Mutating a nanobody against a bacterial leucine-rich repeat protein

The target was a leucine-rich repeat protein from Bacteroidota, possibly a single domain of it: MINSAEEFKRLRESESKSEYQRAFTEKASIEICYDILKKYPDLAFWVAQNKTIPIEILYILAEHKNAKVRCMVARKRKIDDFILDKLREDPDEAVRYVLICNTNLSNEKKKLIKTSDSVWLEKQLKEIVENTL

The starting binder was a nanobody: QVQLQESGGGSVQPGGSLTLSCAASGYTRNIVFTGWFRQAPGKENEGVAAIDIDGIIITYADSVKGRFTISRDNAKDTVYLRMNSLKPEDTAIYYCASDDSFIPPGGKYKYWGQGTQVTVSS

The predicted pose of the binder on its target:
């Protein structure tokens, strides 16, 4: 369990594989996640990577200014209809593509992803939906 | 400062199998996405397969679906490409590439290996 924002930063920046993997796998409370995002905003990407991240924190990170952070949210197994609704029309084409590739979304939900502005993205959606039927 | 080293290339007959390995070393803690690419003589580099750190995002080129399998062993910082039912058109130099973020098809990867030759001929 990660007990402080400073501990998360130390683990994530450690040269020890066992320690930086703890930043990926160990639970941090909602309060600690907020504290990390406030004190160490450059670590938002790695907060989004954490396997135990509270869904409430994913809701916040789905609106992050950095599309790379939003891509990490888009690839999560635990994304729900609220996150899908947030990201399906994301202005960044890469975020929408990550949703299309997410194996935890049903084909019905993937069809809700906006592709009208990108012929390439429309083709990717069609190919993935047709290949998984 | 990431170094990628491919291995497992060689010559096989049509229908044969090979497994390529991509071992990462150096500052590997930020690597999130890894792909395999290939370049045949006189052709452009093409994406073959890609996998993220969690194995949630896995993609294959249409030409290799059902024949190739990408996998990873995070304890060894190694990504594998198991190639079955090899055809002469699979002959190419195979490159491993990695990045700190998800890279869509056609996007640029930050780190590249030196390549390993795969030759499929009778």
């Amino acid at each position: 369990m990660i007990n402080s924002a400073e501990e998360f930063k130390r683990l994530r920046e450690s040269e020890s594989k066992s320690e930086y993997q703890r930043a990926f796998t160990e639970k941090a409370s909602i309060e600690i996640c907020y504290d990390i995002l406030k004190k160490y905003p450059d670590l938002a990407f790695w907060v989004a990577q954490n396997k135990t991240i509270p869904i409430e924190i994913l809701y916040i990170l789905a609106e992050h200014k950095n599309a790379k952070v939003r891509c990490m949210v888009a690839r999560k197994r635990k994304i729900d209809d609220f996150i899908l609704d947030k990201l399906r029309e994301d202005p960044d084409e890469a975020v929408r593509y990550v949703l299309i590739c997410n194996t935890n979304l049903s084909n019905e939900k993937k069809k809700l992803i906006k592709t009208s502005d990108s012929v390439w993205l429309e083709k990717q959606l069609k190919e993935i939906v047709e290949n998984t039927l | 400062q990431v170094q990628l080293q491919e291995s497992g290339g060689g010559s096989v007959q049509p229908g044969g199998s090979l497994t390529l390995s991509c071992a990462a070393s150096g500052y590997t803690r930020n690597i999130v996405f890894t792909g395999w690419f290939r370049q045949a003589p006189g052709k452009e580099n093409e994406g073959v397969a890609a996998i993220d750190i969690d194995g949630i995002i896995i993609t294959y080129a249409d030409s290799v679906k059902g024949r190739f399998t990408i996998s990873r062993d995070n304890a060894k910082d190694t990504v594998y490409l198991r190639m079955n039912s090899l055809k002469p058109e699979d002959t190419a130099i195979y490159y491993c590439a990695s990045d700190d973020s998800f890279i869509p098809p056609g996007g640029k990867y930050k780190y590249w290996g030196q390549g390993t030759q795969v030759t499929v001929s009778s």

The site was mostly helical. With residues numbered sequentially along each chain, the binder's CDR1 loop lay against target R12, Y20 and W46, CDR2 against target R75, R77 and C101 to T103, and CDR3 against target F45, Y97, V98 and W120. All structures and outcomes were computed, with nothing measured in a laboratory. Each candidate was made from, and compared with, the best binder so far, called the reference.

The first candidate changed N to F at position 30 in CDR1, where asparagine hydrogen-bonded to target R12 and rested against W46. After this mutation, the binder was predicted to bind more loosely. Phenylalanine kept the W46 contact but could not form the hydrogen bond, a plausible cause of the loss.

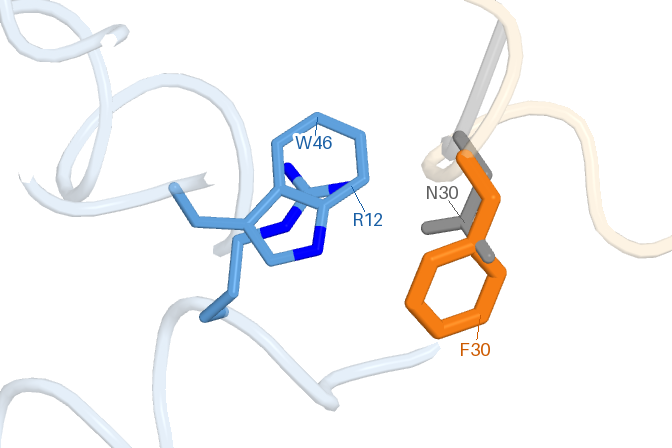
N to F at position 30, with the old side chain gray, the new one orange, and target R12 and W46 blue. Only one of the repeated predictions is pictured each time, with dashes for its possible hydrogen bonds; the text counts only contacts that most of the models share.

The next candidate replaced the same asparagine, changing N to M at position 30. Relative to the reference, the predicted interaction was weaker. Methionine also touched target W46 without bonding to R12, suggesting that flexibility could not make up for a missing polar group.

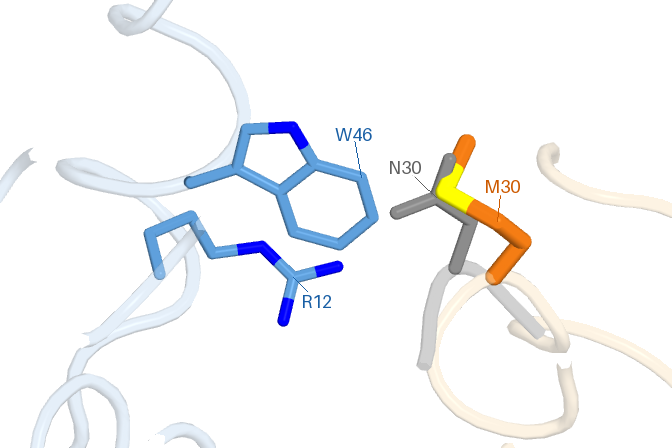
N to M at position 30, beside target R12 and W46.

In CDR2, I to V at position 57 shortened a side chain that touched target R75, C101 and N102. The predicted outcome was a gain, and this candidate became the reference. Valine kept the first two contacts, while binder V32 and F33 now reached target R75. The smaller residue may have let its neighbors settle around that arginine.

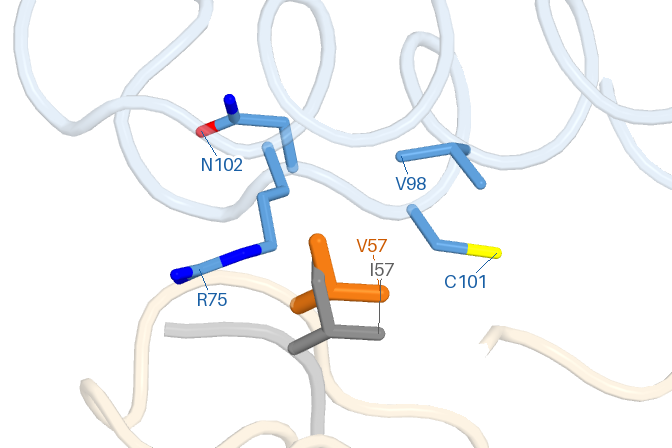
I to V at position 57, among target R75, V98, C101 and N102.

N to L at position 30 was paired with G to T at position 55. The asparagine still bonded to target R12, and the glycine grazed target T103. After these mutations, binding was expected to be looser. Threonine remained peripheral, leucine touched only target W46, and binder I58 lost a backbone hydrogen bond to target C101. The missing R12 bond fitted the earlier losses, although threonine could have contributed.

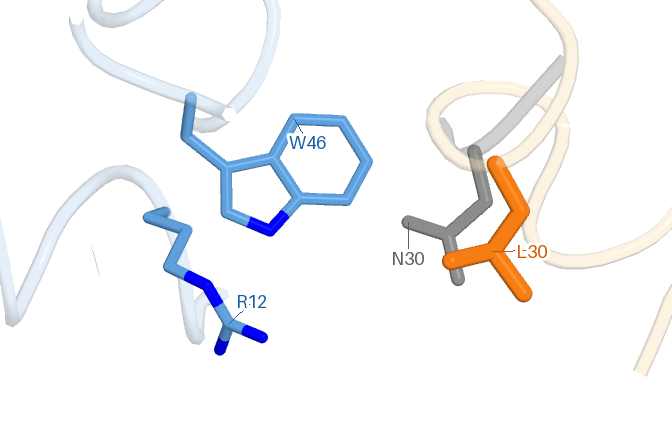
N to L at position 30, beside target R12 and W46.

Another candidate combined I to Q at position 56 with S to L at position 101. The isoleucine lay against target R77 and bonded through its backbone to T103, while the serine touched target F45 and K68. Relative to the reference, the modelled interaction was far weaker. Glutamine kept only one of two hydrogen bonds to T103, and leucine lost contact with F45. Either mutation could have unsettled the fit.

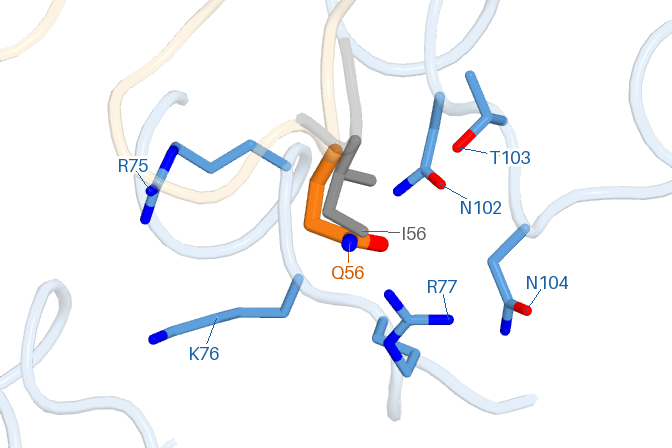
I to Q at position 56, near target R75 to R77 and N102 to N104.

N to D at position 30, opposite target R12 and W46, came with T to I at position 59, which touched target Y97 and C101. The computed outcome was a gain, and both mutations were carried forward. Aspartate formed a salt bridge with R12, and isoleucine kept threonine's partners. Charge pairing and better nonpolar packing were both plausible reasons, but neither was tested alone.

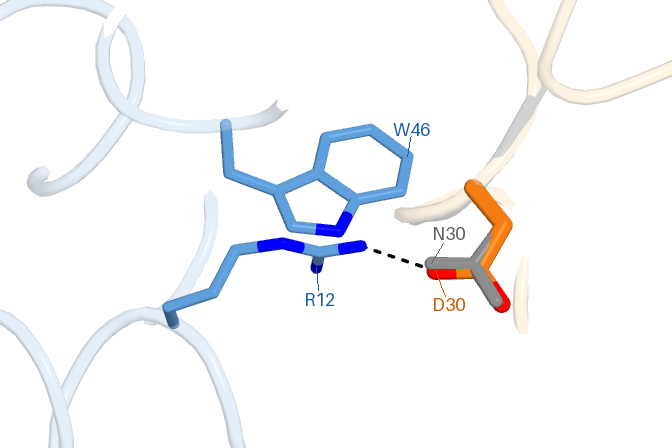
N to D at position 30, beside target R12 and W46.

In CDR3, P to L at position 105 replaced a proline resting on target W120. Afterward, the binder was predicted to bind as before, so the reference stood. Leucine found no lasting partner, but binder P104 gained contact with target Y97, perhaps in compensation.

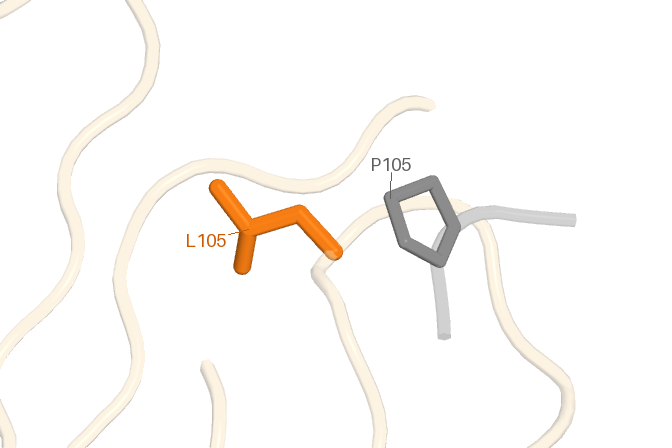
P to L at position 105, with the old binder overlaid on the new pose.

D to S at position 54 was combined with P to A at position 105, replacing a salt-bridge partner of target R75 and the proline on target W120. The predicted interaction was far weaker than that of the reference. Serine offered R75 only a hydrogen bond, and alanine made no stable contact. Since leucine had been tolerated at position 105, the lost charge was the likelier cause, though it was not isolated.

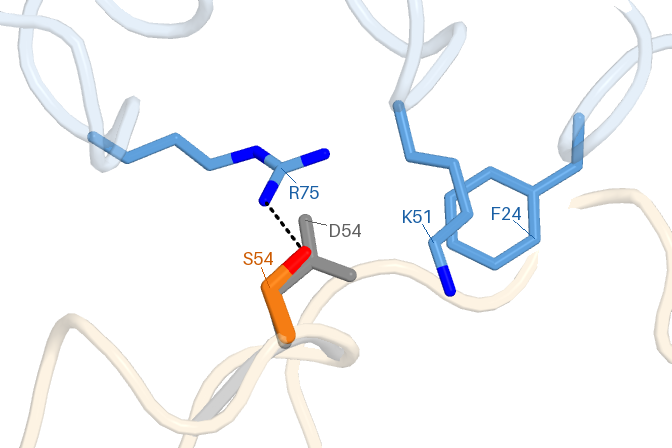
D to S at position 54, near target F24, K51 and R75.

Y to N at position 27 removed a ring that leaned on target E15. The predicted outcome was a wash, and the reference stayed. Asparagine hydrogen-bonded to E15, apparently trading one modest contact for another.

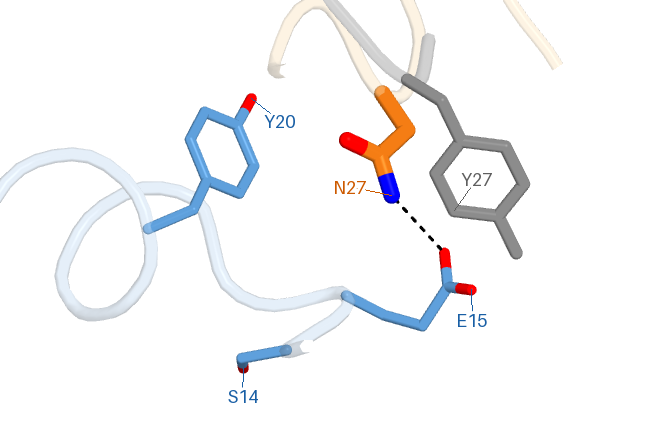
Y to N at position 27, near target S14, E15 and Y20.

F to S at position 33 accompanied I to W at position 58. The phenylalanine touched target R75, while the isoleucine touched target T103 and shared a backbone hydrogen bond with C101. After these mutations, the binder was expected to bind far more loosely. Its pose shifted, serine had no steady partner, and tryptophan lay against target A94, Y97, V98 and W120. This new hydrophobic packing seemingly could not repay the loss of the original arrangement.

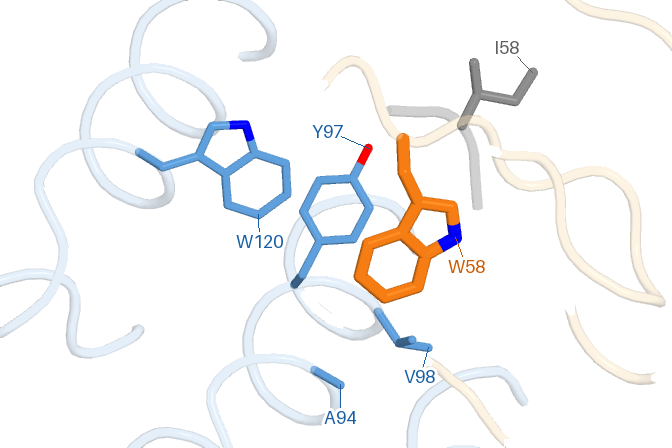
I to W at position 58, near target A94, Y97, V98 and W120, with the old binder overlaid on the new pose.

F to R at position 33 changed only the ring beside target R75. Relative to the reference, the computed interaction was weaker. The new arginine made no lasting contact, and binder V32 lost its hold on target M72 and R75. Lost packing probably mattered, and a positive charge may have been unwelcome near R75.

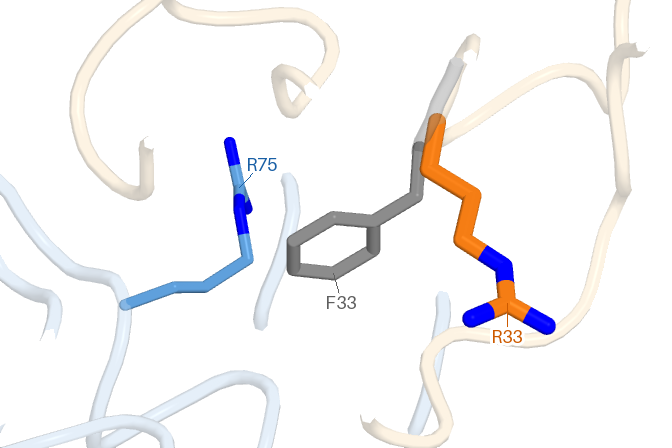
F to R at position 33, beside target R75.

I to T at position 53 altered a residue resting against target F24. The modelled outcome was neither gain nor loss, and the mutation was not kept. Threonine merely brushed target R75, suggesting that the F24 contact had contributed little.

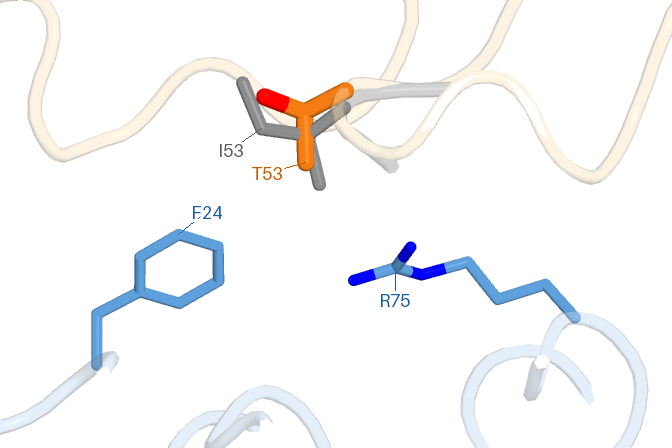
I to T at position 53, near target F24 and R75.

Y to N at position 27 returned alongside T to L at position 28. The tyrosine touched target E15, and the threonine hydrogen-bonded to target Y20. After both mutations, the binder was predicted to bind more tightly, and it became the reference. Asparagine only skimmed the target, leucine bonded to Y20 through its backbone, and the backbone of binder R29 gained a hydrogen bond to target R12. Because the position 27 mutation had been neutral alone, leucine probably drove the gain, by itself or through the pairing.

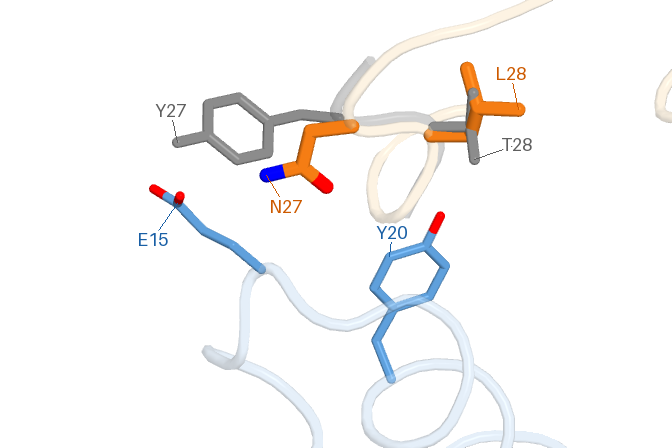
Y to N at position 27 and T to L at position 28, near target E15 and Y20.

I to Y at position 103, which had no steady partner, was paired with P to L at position 105, on target W120. The predicted interaction was neither stronger nor weaker, leaving the reference in place. Tyrosine hydrogen-bonded to target E93 and touched A94 and W120, while leucine made no stable contact. Losses elsewhere, including that of binder F33 with target R75, may have offset the additions.

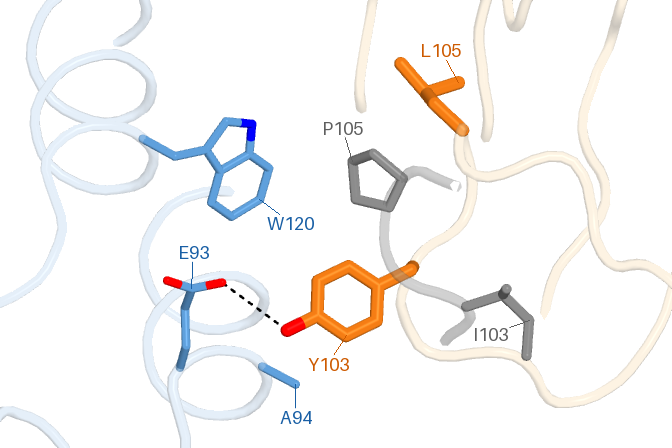
I to Y at position 103 and P to L at position 105, near target E93, A94 and W120.

R to A at position 29 removed a side chain that touched target R12, E13 and Y20 and bonded to the backbone of E13 and S14. The computed outcome was a wash, and arginine was retained. Alanine touched only Y20. Relief from repulsion by the positively charged R12 may have balanced the lost contacts.

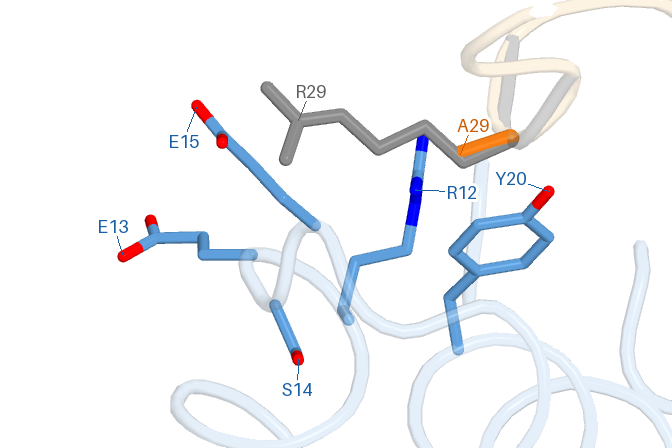
R to A at position 29, near target R12 to E15 and Y20.

D to Q at position 99, which lacked a steady partner, came with S to G at position 101, which touched target F45. After these mutations, predicted binding was about the same, and neither was kept. Glutamine found no partner either, and glycine only grazed F45, suggesting that neither original side chain was essential.

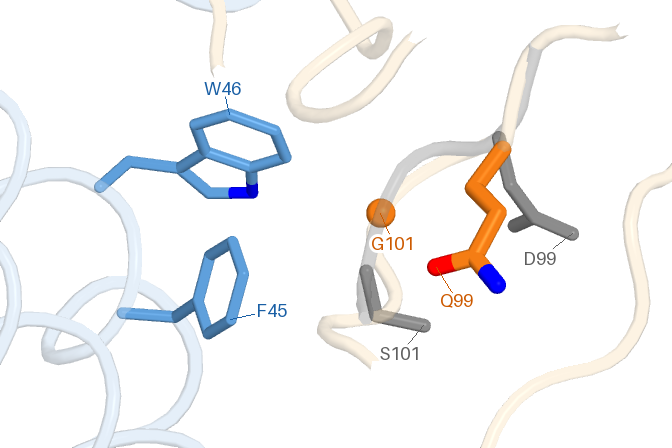
D to Q at position 99 and S to G at position 101, near target F45 and W46, with the old binder overlaid on the new pose.

I to T at position 56, against target R77 and T103, was joined by V to I at position 57, against target R75 and C101. Relative to the reference, the predicted interaction was weaker. Threonine added a hydrogen bond to R77, and isoleucine also reached target V98 and N102. However, binder D54 lost a salt bridge to target K51, and binder I58 lost its backbone bond to C101. This agreed with the earlier preference for valine, without excluding an effect of threonine.

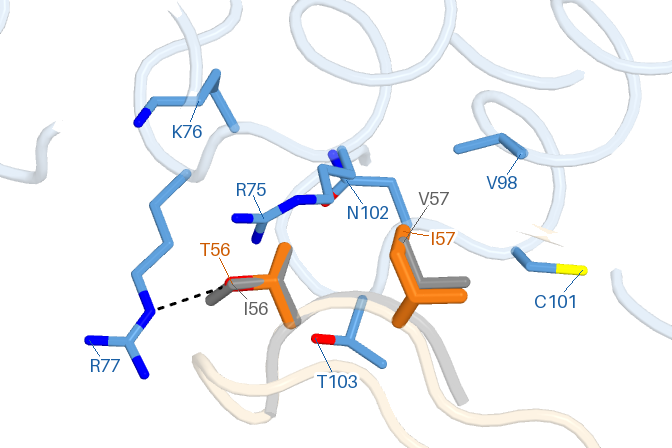
I to T at position 56 and V to I at position 57, near target R75 to R77, V98 and C101 to T103.

D to N at position 52 neutralized a residue that lay against target R75 and formed a salt bridge with it. The predicted outcome was a large loss. Asparagine scarcely reached R75, binder V32 lost contact with target M72 and R75, and binder D54 lost its bridge to target K51. Since the side chain's size hardly changed, its charge had probably organized this region.

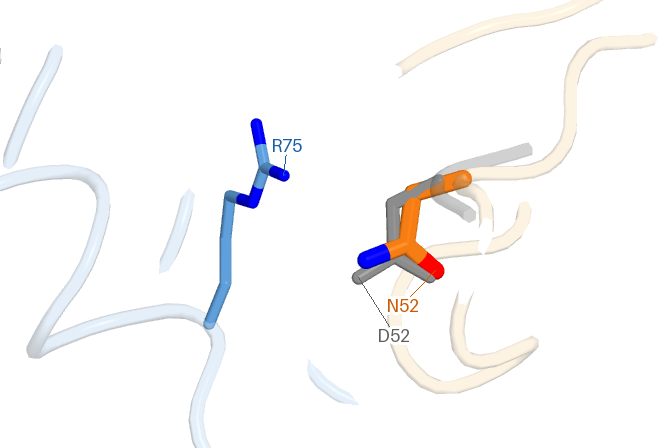
D to N at position 52, beside target R75.

The best design carried Y to N at position 27, T to L at position 28, N to D at position 30, I to V at position 57 and T to I at position 59. It was predicted to bind far better than the starting nanobody, with a confidently modelled interface.

Its sequence was: QVQLQESGGGSVQPGGSLTLSCAASGNLRDIVFTGWFRQAPGKENEGVAAIDIDGIVIIYADSVKGRFTISRDNAKDTVYLRMNSLKPEDTAIYYCASDDSFIPPGGKYKYWGQGTQVTVSS

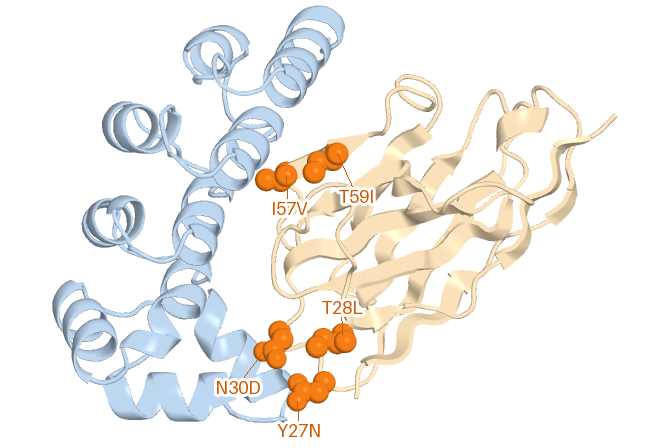
The final complex, with the target pale blue, the binder pale orange and the mutated side chains as orange spheres.

Overall, the predictions favored acidic residues facing the target's basic ones: binder D52 and D54 at target R75, with D54 also reaching K51, and probably binder D30 at target R12. Around R75 they favored phenylalanine at binder position 33 and a compact valine at 57, flanked by isoleucines at 56 and 58 whose backbones bonded to target T103 and C101. Leucine at 28 and isoleucine at 59 belonged to favorable pairs, while binder F102 covered the hydrophobic patch at target A94, Y97 and V98. Binder positions 27, 29, 53, 99, 103 and 105 tolerated at least some change. The predictions disfavored hydrophobic residues at 30, neutralizing the aspartate at 52 and probably that at 54, removing the ring at 33, and added bulk at 57 and possibly 58, even when it brought new contacts.